Side-chain changes in a minibinder against a UPF0033 domain-containing protein

The target was a UPF0033 domain-containing protein from Alphaproteobacteria.

Target sequence: MRKVSKKDTENFILDISNEVCPITFVKVKILLEKMSTGSVAKILVKKGEALKNVPKSIEEDGHSILKKTKREDNNYLLLVKKNKQ

Starting binder sequence: GIRRIKRDLRIVARKTQRRVNFIKRLLKRVRRKRLRKMVRTALYNNKAFVKIIRDIVADRSLSEADLRRLLQQQRFGHMILIRKLANLIRKINQ

Here is the predicted structure of the unmutated complex.
């Protein structure tokens, strides 16, 4: 990629650490629908059901989990790449 | 139009309310502590989902385009809840 635009550097950030099923999955779906192919998002999830199942759902939809990083308060930050549909 | 989309949202809410009622009955029969916790979580999540849909239907400021998007989103959430309940029932029957 030779050119970087403000859109390419715009953060796709979603905090669902205080949400429960099915709202976690709905909000992730909404976020991914806005993203361009190749874009990366940061998604904050709570340890437990969401940490177990949100990454699985994202991968089932064909996208990539690039990194899972432990944060404070039993949160994890997911780095997610949108792949071609 | 708006009326038909809101009717479709109310259908999802009614189906979810029926699921709430089923989960309440399931809670009366499940004895194991961990499974009871899972059933209570399912009950909470389904009750919260009904409220979300009813709030959408009641909101008169939403455009038709907004309502179409919201309907698709609630239909997706509805299918997630169906799948989660099916998985829970399988665990209870093991």

All structures and effects described here are predictions from a model, and none was checked by experiment.

The first design carried I52F in the binder's second helix, where Ile52 rested against the target's Ile23. Computed binding went up sharply, and this became the best design so far. Phe52 reached target Ile23, Val26 and Lys27, so the larger ring probably covered more of the target's helix. Elsewhere, binder Leu70 met target Ile30, binder Gln73 traded its contact with target Val26 for a hydrogen bond to Glu33, and binder Lys84 lost touch with target Phe25.

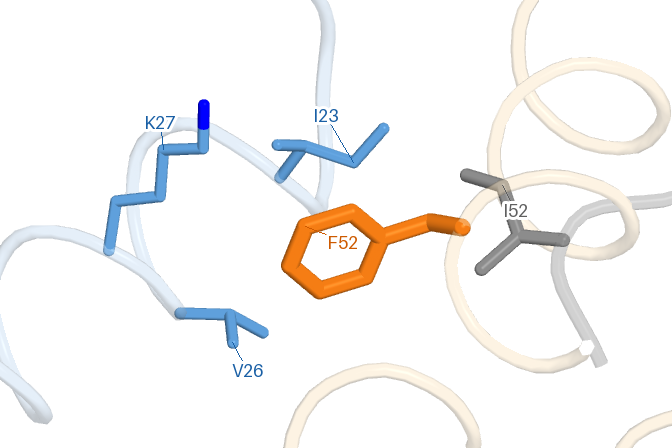
I52F, with the old side chain in gray, the new one in orange, and target Ile23, Val26 and Lys27 in blue. Each close-up shows one of several predicted models, with close polar atoms joined by dashes; a bond that most other predictions lack is treated as absent in the text.

Building on I52F, the next design combined N45W and K84M. Binder Asn45, in the second helix, lay against the target's loop residues Val20 and Cys21, while Lys84, in the third, touched Cys21 and formed a salt bridge with target Glu49. The pair was predicted to be strongly deleterious and was dropped. The model could not place the binder reliably. Crowding by tryptophan or loss of the salt bridge could have been responsible.

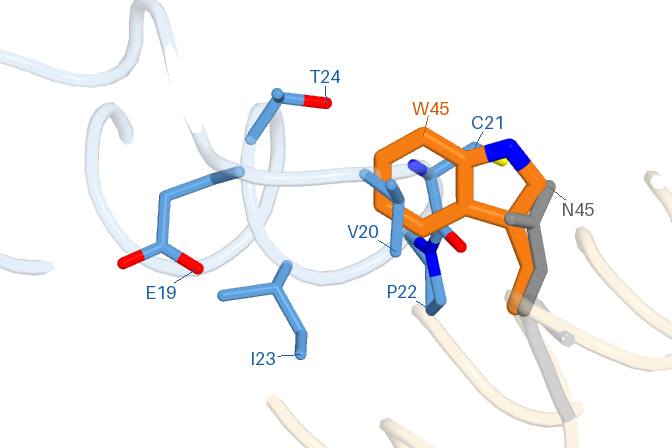
N45W, overlaid on the earlier design's pose, beside target residues Glu19 through Thr24.

F76Q changed a residue in the binder's third helix whose ring lay against target Phe25 and Lys29. By the model, this design was far less likely to bind than the best so far. No dependable bound structure emerged, but a polar amide was plausibly a poor partner for an aromatic ring and the hydrocarbon stem of a lysine.

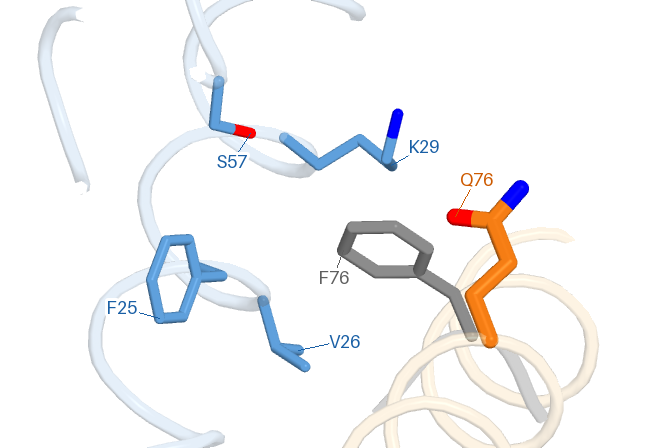
F76Q, overlaid on the earlier design's pose, with target Phe25, Val26, Lys29 and Ser57.

F76M replaced the same ring, next to target Phe25 and Lys29, with a flexible nonpolar chain. Computed binding fell steeply, and Phe76 stayed. Methionine kept both partners and also reached target Val26, so the contacts alone did not explain the loss.

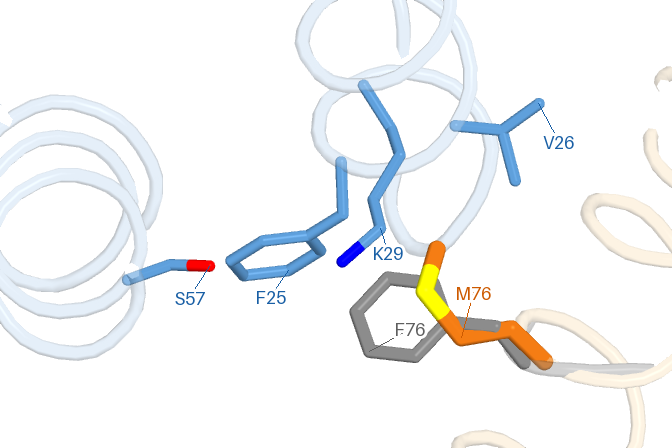
F76M among target Phe25, Val26, Lys29 and Ser57.

I80M lay one turn further along the binder's third helix, where Ile80 nestled against target Pro22 and Phe25. The change was expected to hurt greatly and was discarded. The model was unsure where this binder would sit. The compact, branched isoleucine may have fitted that spot in a way that the longer, more mobile methionine could not.

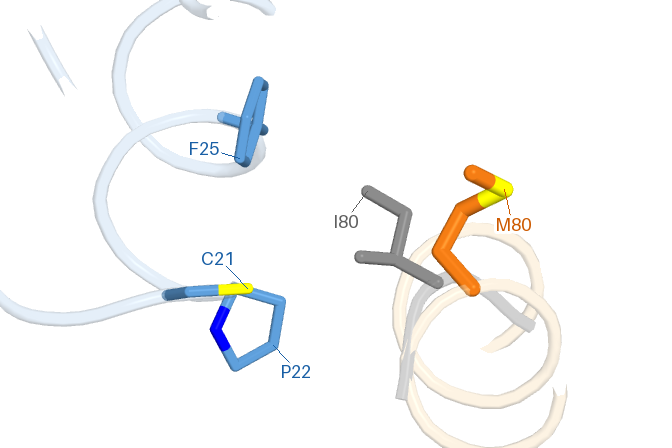
I80M, overlaid on the earlier design's pose, with target Cys21, Pro22 and Phe25.

Q73A shortened Gln73 in the binder's third helix, which touched target Ile30 and hydrogen-bonded to Glu33. The change was predicted to be beneficial and joined I52F in the best design so far. Ala73 kept the Ile30 contact without the hydrogen bond, and binder Arg69 now leaned on target Lys34. Alanine favors helices and takes little room, which may have outweighed the lost polar interaction.

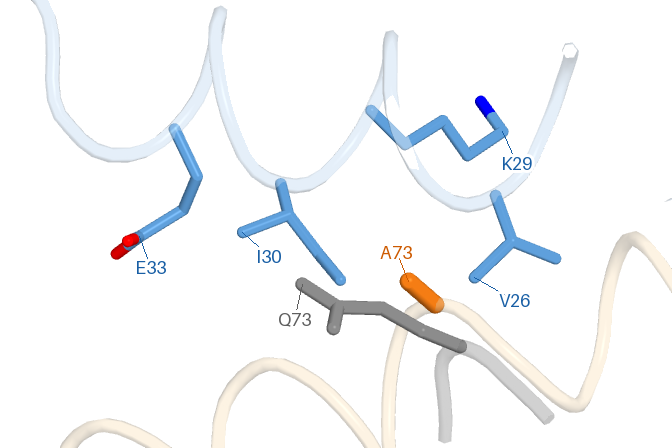
Q73A facing target Val26, Lys29, Ile30 and Glu33.

F49H and F52A together altered two rings on the binder's second helix: Phe49, which sat on target Pro22, and Phe52, which covered target Ile23 and Val26. The design was inferior by the score and was set aside. His49 still met Pro22, but Ala52 only grazed Ile23. Binder Arg69 also lost its salt bridge to target Glu33 and its contact with Lys34, and binder Ile80 left Pro22. Reduced nonpolar coverage was a likely cause, though the two changes could not be separated.

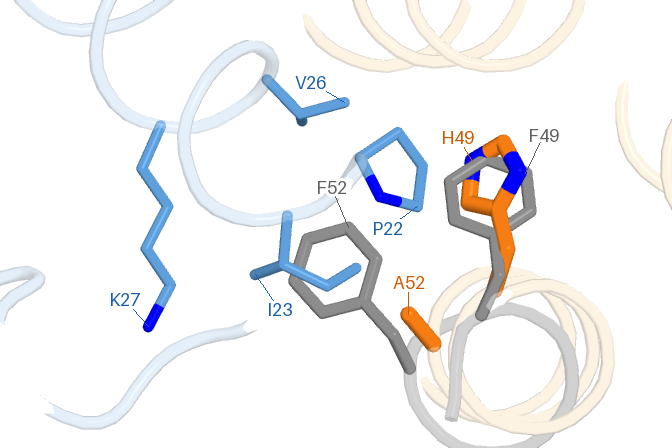
F49H and F52A with target Pro22, Ile23, Val26 and Lys27.

Y44L replaced a tyrosine in the binder's second helix that touched Val20 in the target's loop. It was predicted to be neutral, and the best design so far kept Tyr44. Leu44 made no lasting contact with the target, suggesting that the tyrosine's contact contributed little.

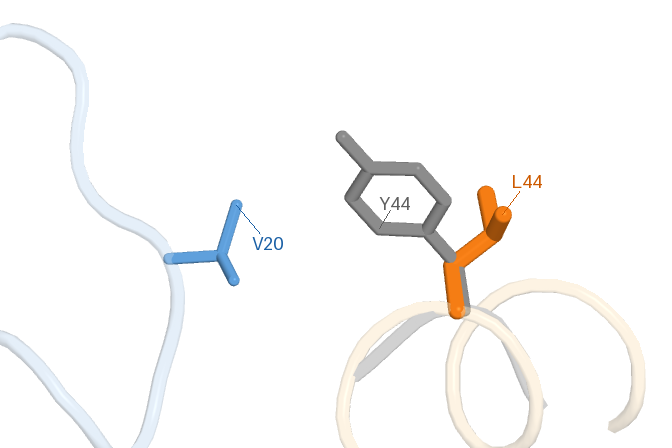
Y44L near target Val20.

Another design paired F52L with F76W, shrinking the binder side chain on target Ile23 and Val26 while enlarging the one on target Phe25 and Lys29. These changes were expected to hurt badly, and neither was kept. The binder's position became uncertain. Leucine may have covered too little, or tryptophan may have needed too much room, but neither was tried alone.

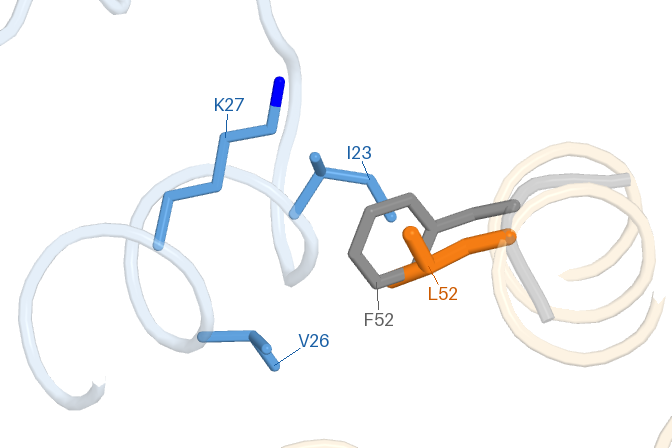
F52L beside target Ile23, Val26 and Lys27.

F49L exchanged the binder's ring on target Pro22 for a branched aliphatic side chain. The result was far inferior by the score. Leu49 still touched Pro22, so no lost partner accounted for the drop. Aromatic faces often stack favorably on proline rings, and leucine may have been unable to match that interaction.

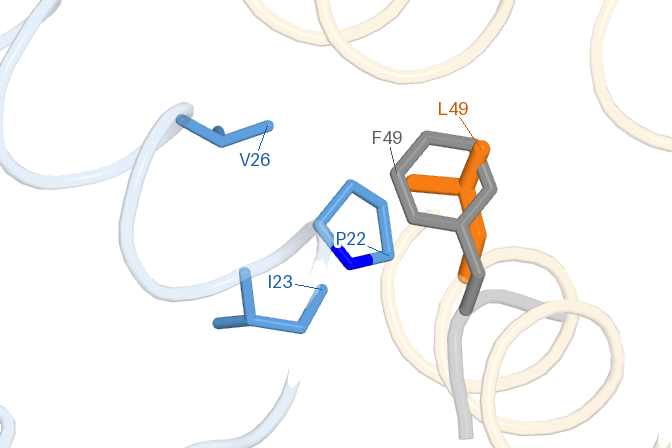
F49L with target Pro22, Ile23 and Val26.

F76M was then tried in the binder that carried Ala73 as well as Phe52, where Phe76 still lay against target Phe25 and Lys29. This time computed binding stayed about level, and the best design so far kept its phenylalanine. Met76 held both contacts, and binder Ala73 gained one with target Lys29. Positions 73 and 76 are about a helical turn apart, so the smaller neighbor may have let methionine settle more comfortably than it had beside Gln73. The predicted cost of a change could thus depend on the surrounding sequence.

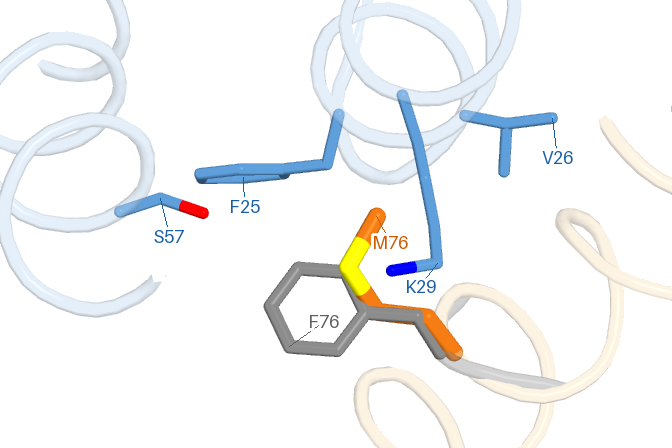
F76M in the Ala73 binder, with target Phe25, Val26, Lys29 and Ser57.

R69E and A73Y came together on the binder's third helix. Arg69 touched target Ile30, Glu33 and Lys34, forming a salt bridge with Glu33, while Ala73 rested on Ile30. The model rated this design much less likely to bind, and it was not pursued. Glu69 put a negative charge close to that of target Glu33, and Tyr73 lay against target Lys29 and Ile30. Repulsion in place of attraction was a plausible cause, although the bulk of tyrosine could also have contributed.

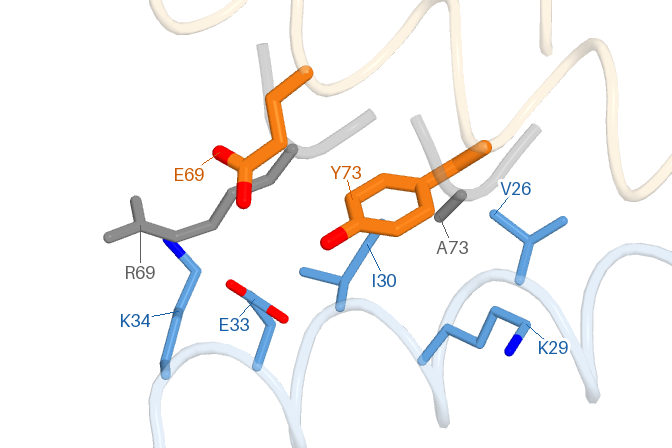
A73Y and R69E opposite target Val26, Lys29, Ile30, Glu33 and Lys34.

The next design combined F52V with D66L. Binder Phe52 covered target Ile23 and Val26, whereas Asp66, in the third helix, only brushed target Lys34. Computed binding went down sharply, and both changes were left behind. The model found no convincing arrangement of the two proteins. Valine resembles the original Ile52, which had fared much worse than phenylalanine, so losing the ring was a reasonable suspect, but an effect of Leu66 could not be excluded.

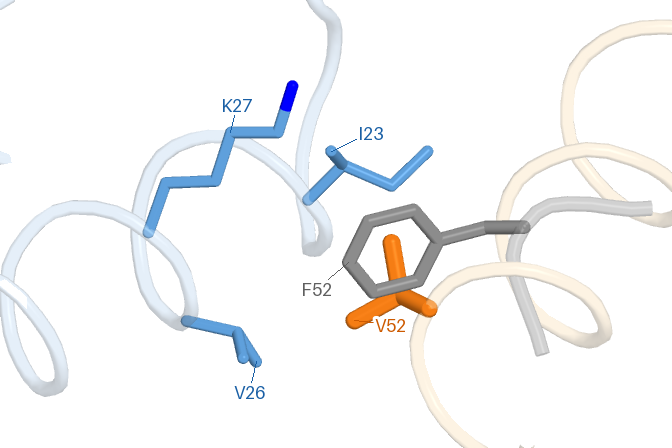
F52V next to target Ile23, Val26 and Lys27.

F49A cut the binder's ring on target Pro22 back to a methyl group. It was predicted to be highly deleterious, so Phe49 remained. Ala49 still reached Pro22, while binder Ala73 gained a contact with target Val26 and binder Arg69 lost its salt bridge to target Glu33. As with leucine, merely touching the proline seemed insufficient, probably because a broad, flat face against it was what mattered.

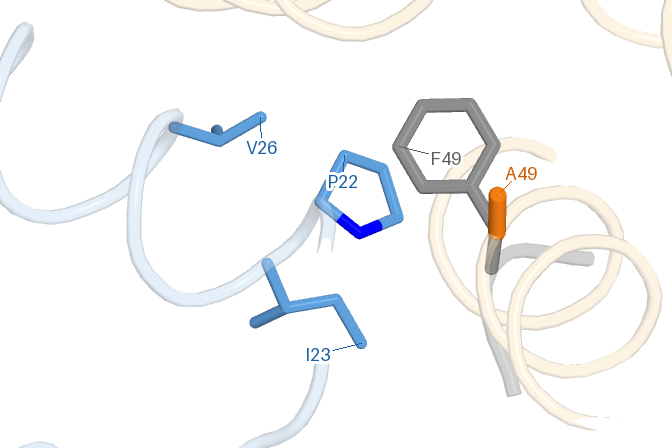
F49A facing target Pro22, Ile23 and Val26.

L81Y introduced an aromatic side chain on the binder's third helix, where Leu81 was another partner of target Pro22. By the score, the design was far inferior to the best so far. Tyr81 touched both Cys21 and Pro22 of the target, binder Asn45 gained a hydrogen bond to the Cys21 backbone, and binder Ala73 met target Val26. However, binder Ile80 came away from Pro22. The larger residue may have disturbed the fit around the proline, though the contacts did not clearly explain so large a loss.

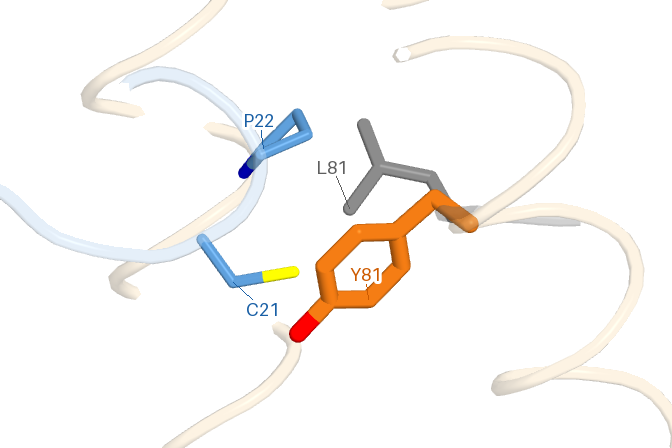
L81Y beside target Cys21 and Pro22.

I80W put the largest side chain where binder Ile80 met target Pro22 and Phe25. This was expected to hurt severely, and isoleucine was retained. No trustworthy complex was predicted. Taken with I80M, the result suggested a tight space that suited a compact, branched residue better than a longer or bulkier one.

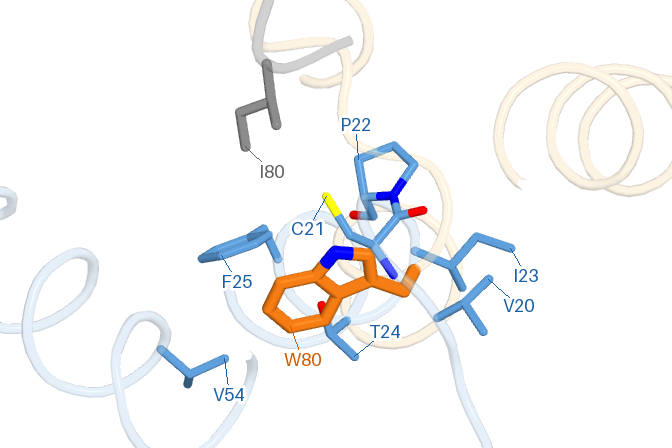
I80W, overlaid on the earlier design's pose, with target Val20 through Phe25 and Val54.

A48L enlarged an alanine in the binder's second helix that made only glancing contact with target Val20 and Ile23. Computed binding went down, and Ala48 stayed. Leu48 settled against Val20, but binder Tyr44 lost its own contact with that residue. The leucine appeared to displace a neighbor without adding coverage. Since Y44L had given up the same contact at little predicted cost, crowding near the target's loop may have been the greater problem.

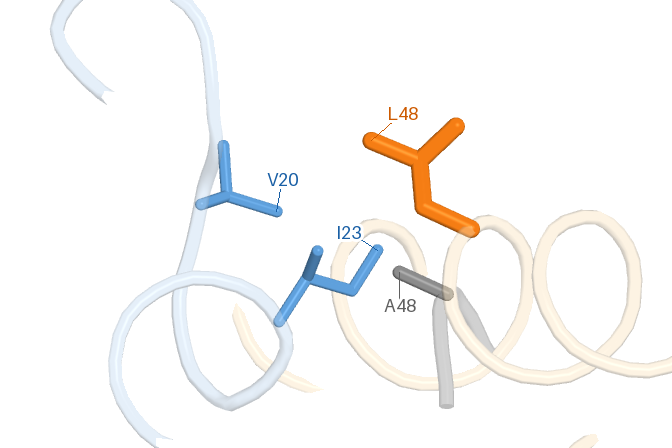
A48L near target Val20 and Ile23.

Q72R and Q74I changed the two glutamines flanking Ala73 in the binder's third helix. Gln72 had no consistent partner on the target, and Gln74 only skimmed target Val26. The pair was predicted to be beneficial, and this became the best design so far. Arg72 formed a salt bridge with target Glu33 as binder Arg69 gave up its own. Ile74 still made only light contact with Val26, while binder Ala73 now rested against it. A better placed charge or a more nonpolar surface near Val26 may have helped, but neither change was tried alone.

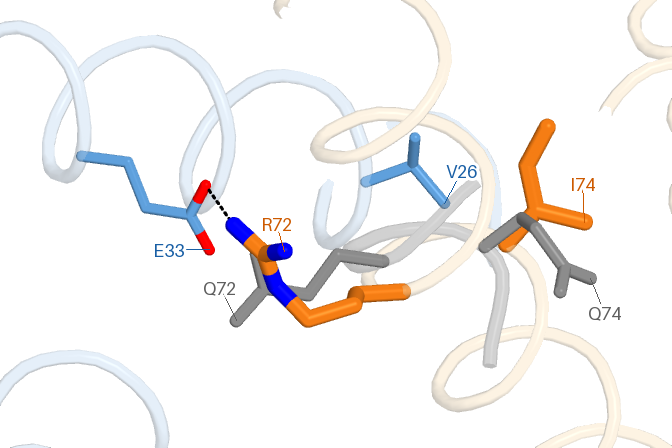
Q72R and Q74I with target Val26 and Glu33.

That design, carrying I52F, Q72R, Q73A and Q74I, was the best overall. It was far superior to the starting design by the score, and its interface was predicted with confidence.

Final binder sequence: GIRRIKRDLRIVARKTQRRVNFIKRLLKRVRRKRLRKMVRTALYNNKAFVKFIRDIVADRSLSEADLRRLLRAIRFGHMILIRKLANLIRKINQ

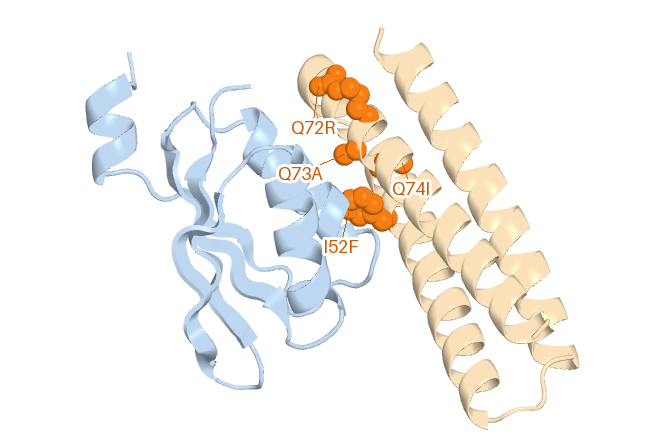
The whole final complex, with the target in pale blue, the binder in pale orange, and the side chains that differ from the start as orange spheres.

Against this target, the predictions favored two binder helices covering the mostly nonpolar stretch from target Val20 to Ile30. Aromatic rings carried much of that interface: binder Phe49 on target Pro22, Phe52 on Ile23 and Val26, and Phe76 on Phe25 and Lys29. Methionine could stand in at position 76, but only once position 73 was alanine. The model also preferred branched aliphatic residues at binder positions 80 and 81, with isoleucine against target Phe25 and leucine against Pro22, and small alanines at positions 48 and 73. Binder Tyr44 appeared to matter less.

Around that core, the favored design placed opposite charges together, with binder Asp66 at target Lys34, Arg72 at Glu33 and Lys84 at Glu49, although no design isolated the value of any one salt bridge. The predictions argued against removing the rings at binder positions 49 and 52, putting polar glutamine at 76, and adding length or bulk at 48, 80 or 81. With less certainty, because the changes came in pairs, they also disfavored bulky residues at 45 and 73 and a negative charge facing target Glu33.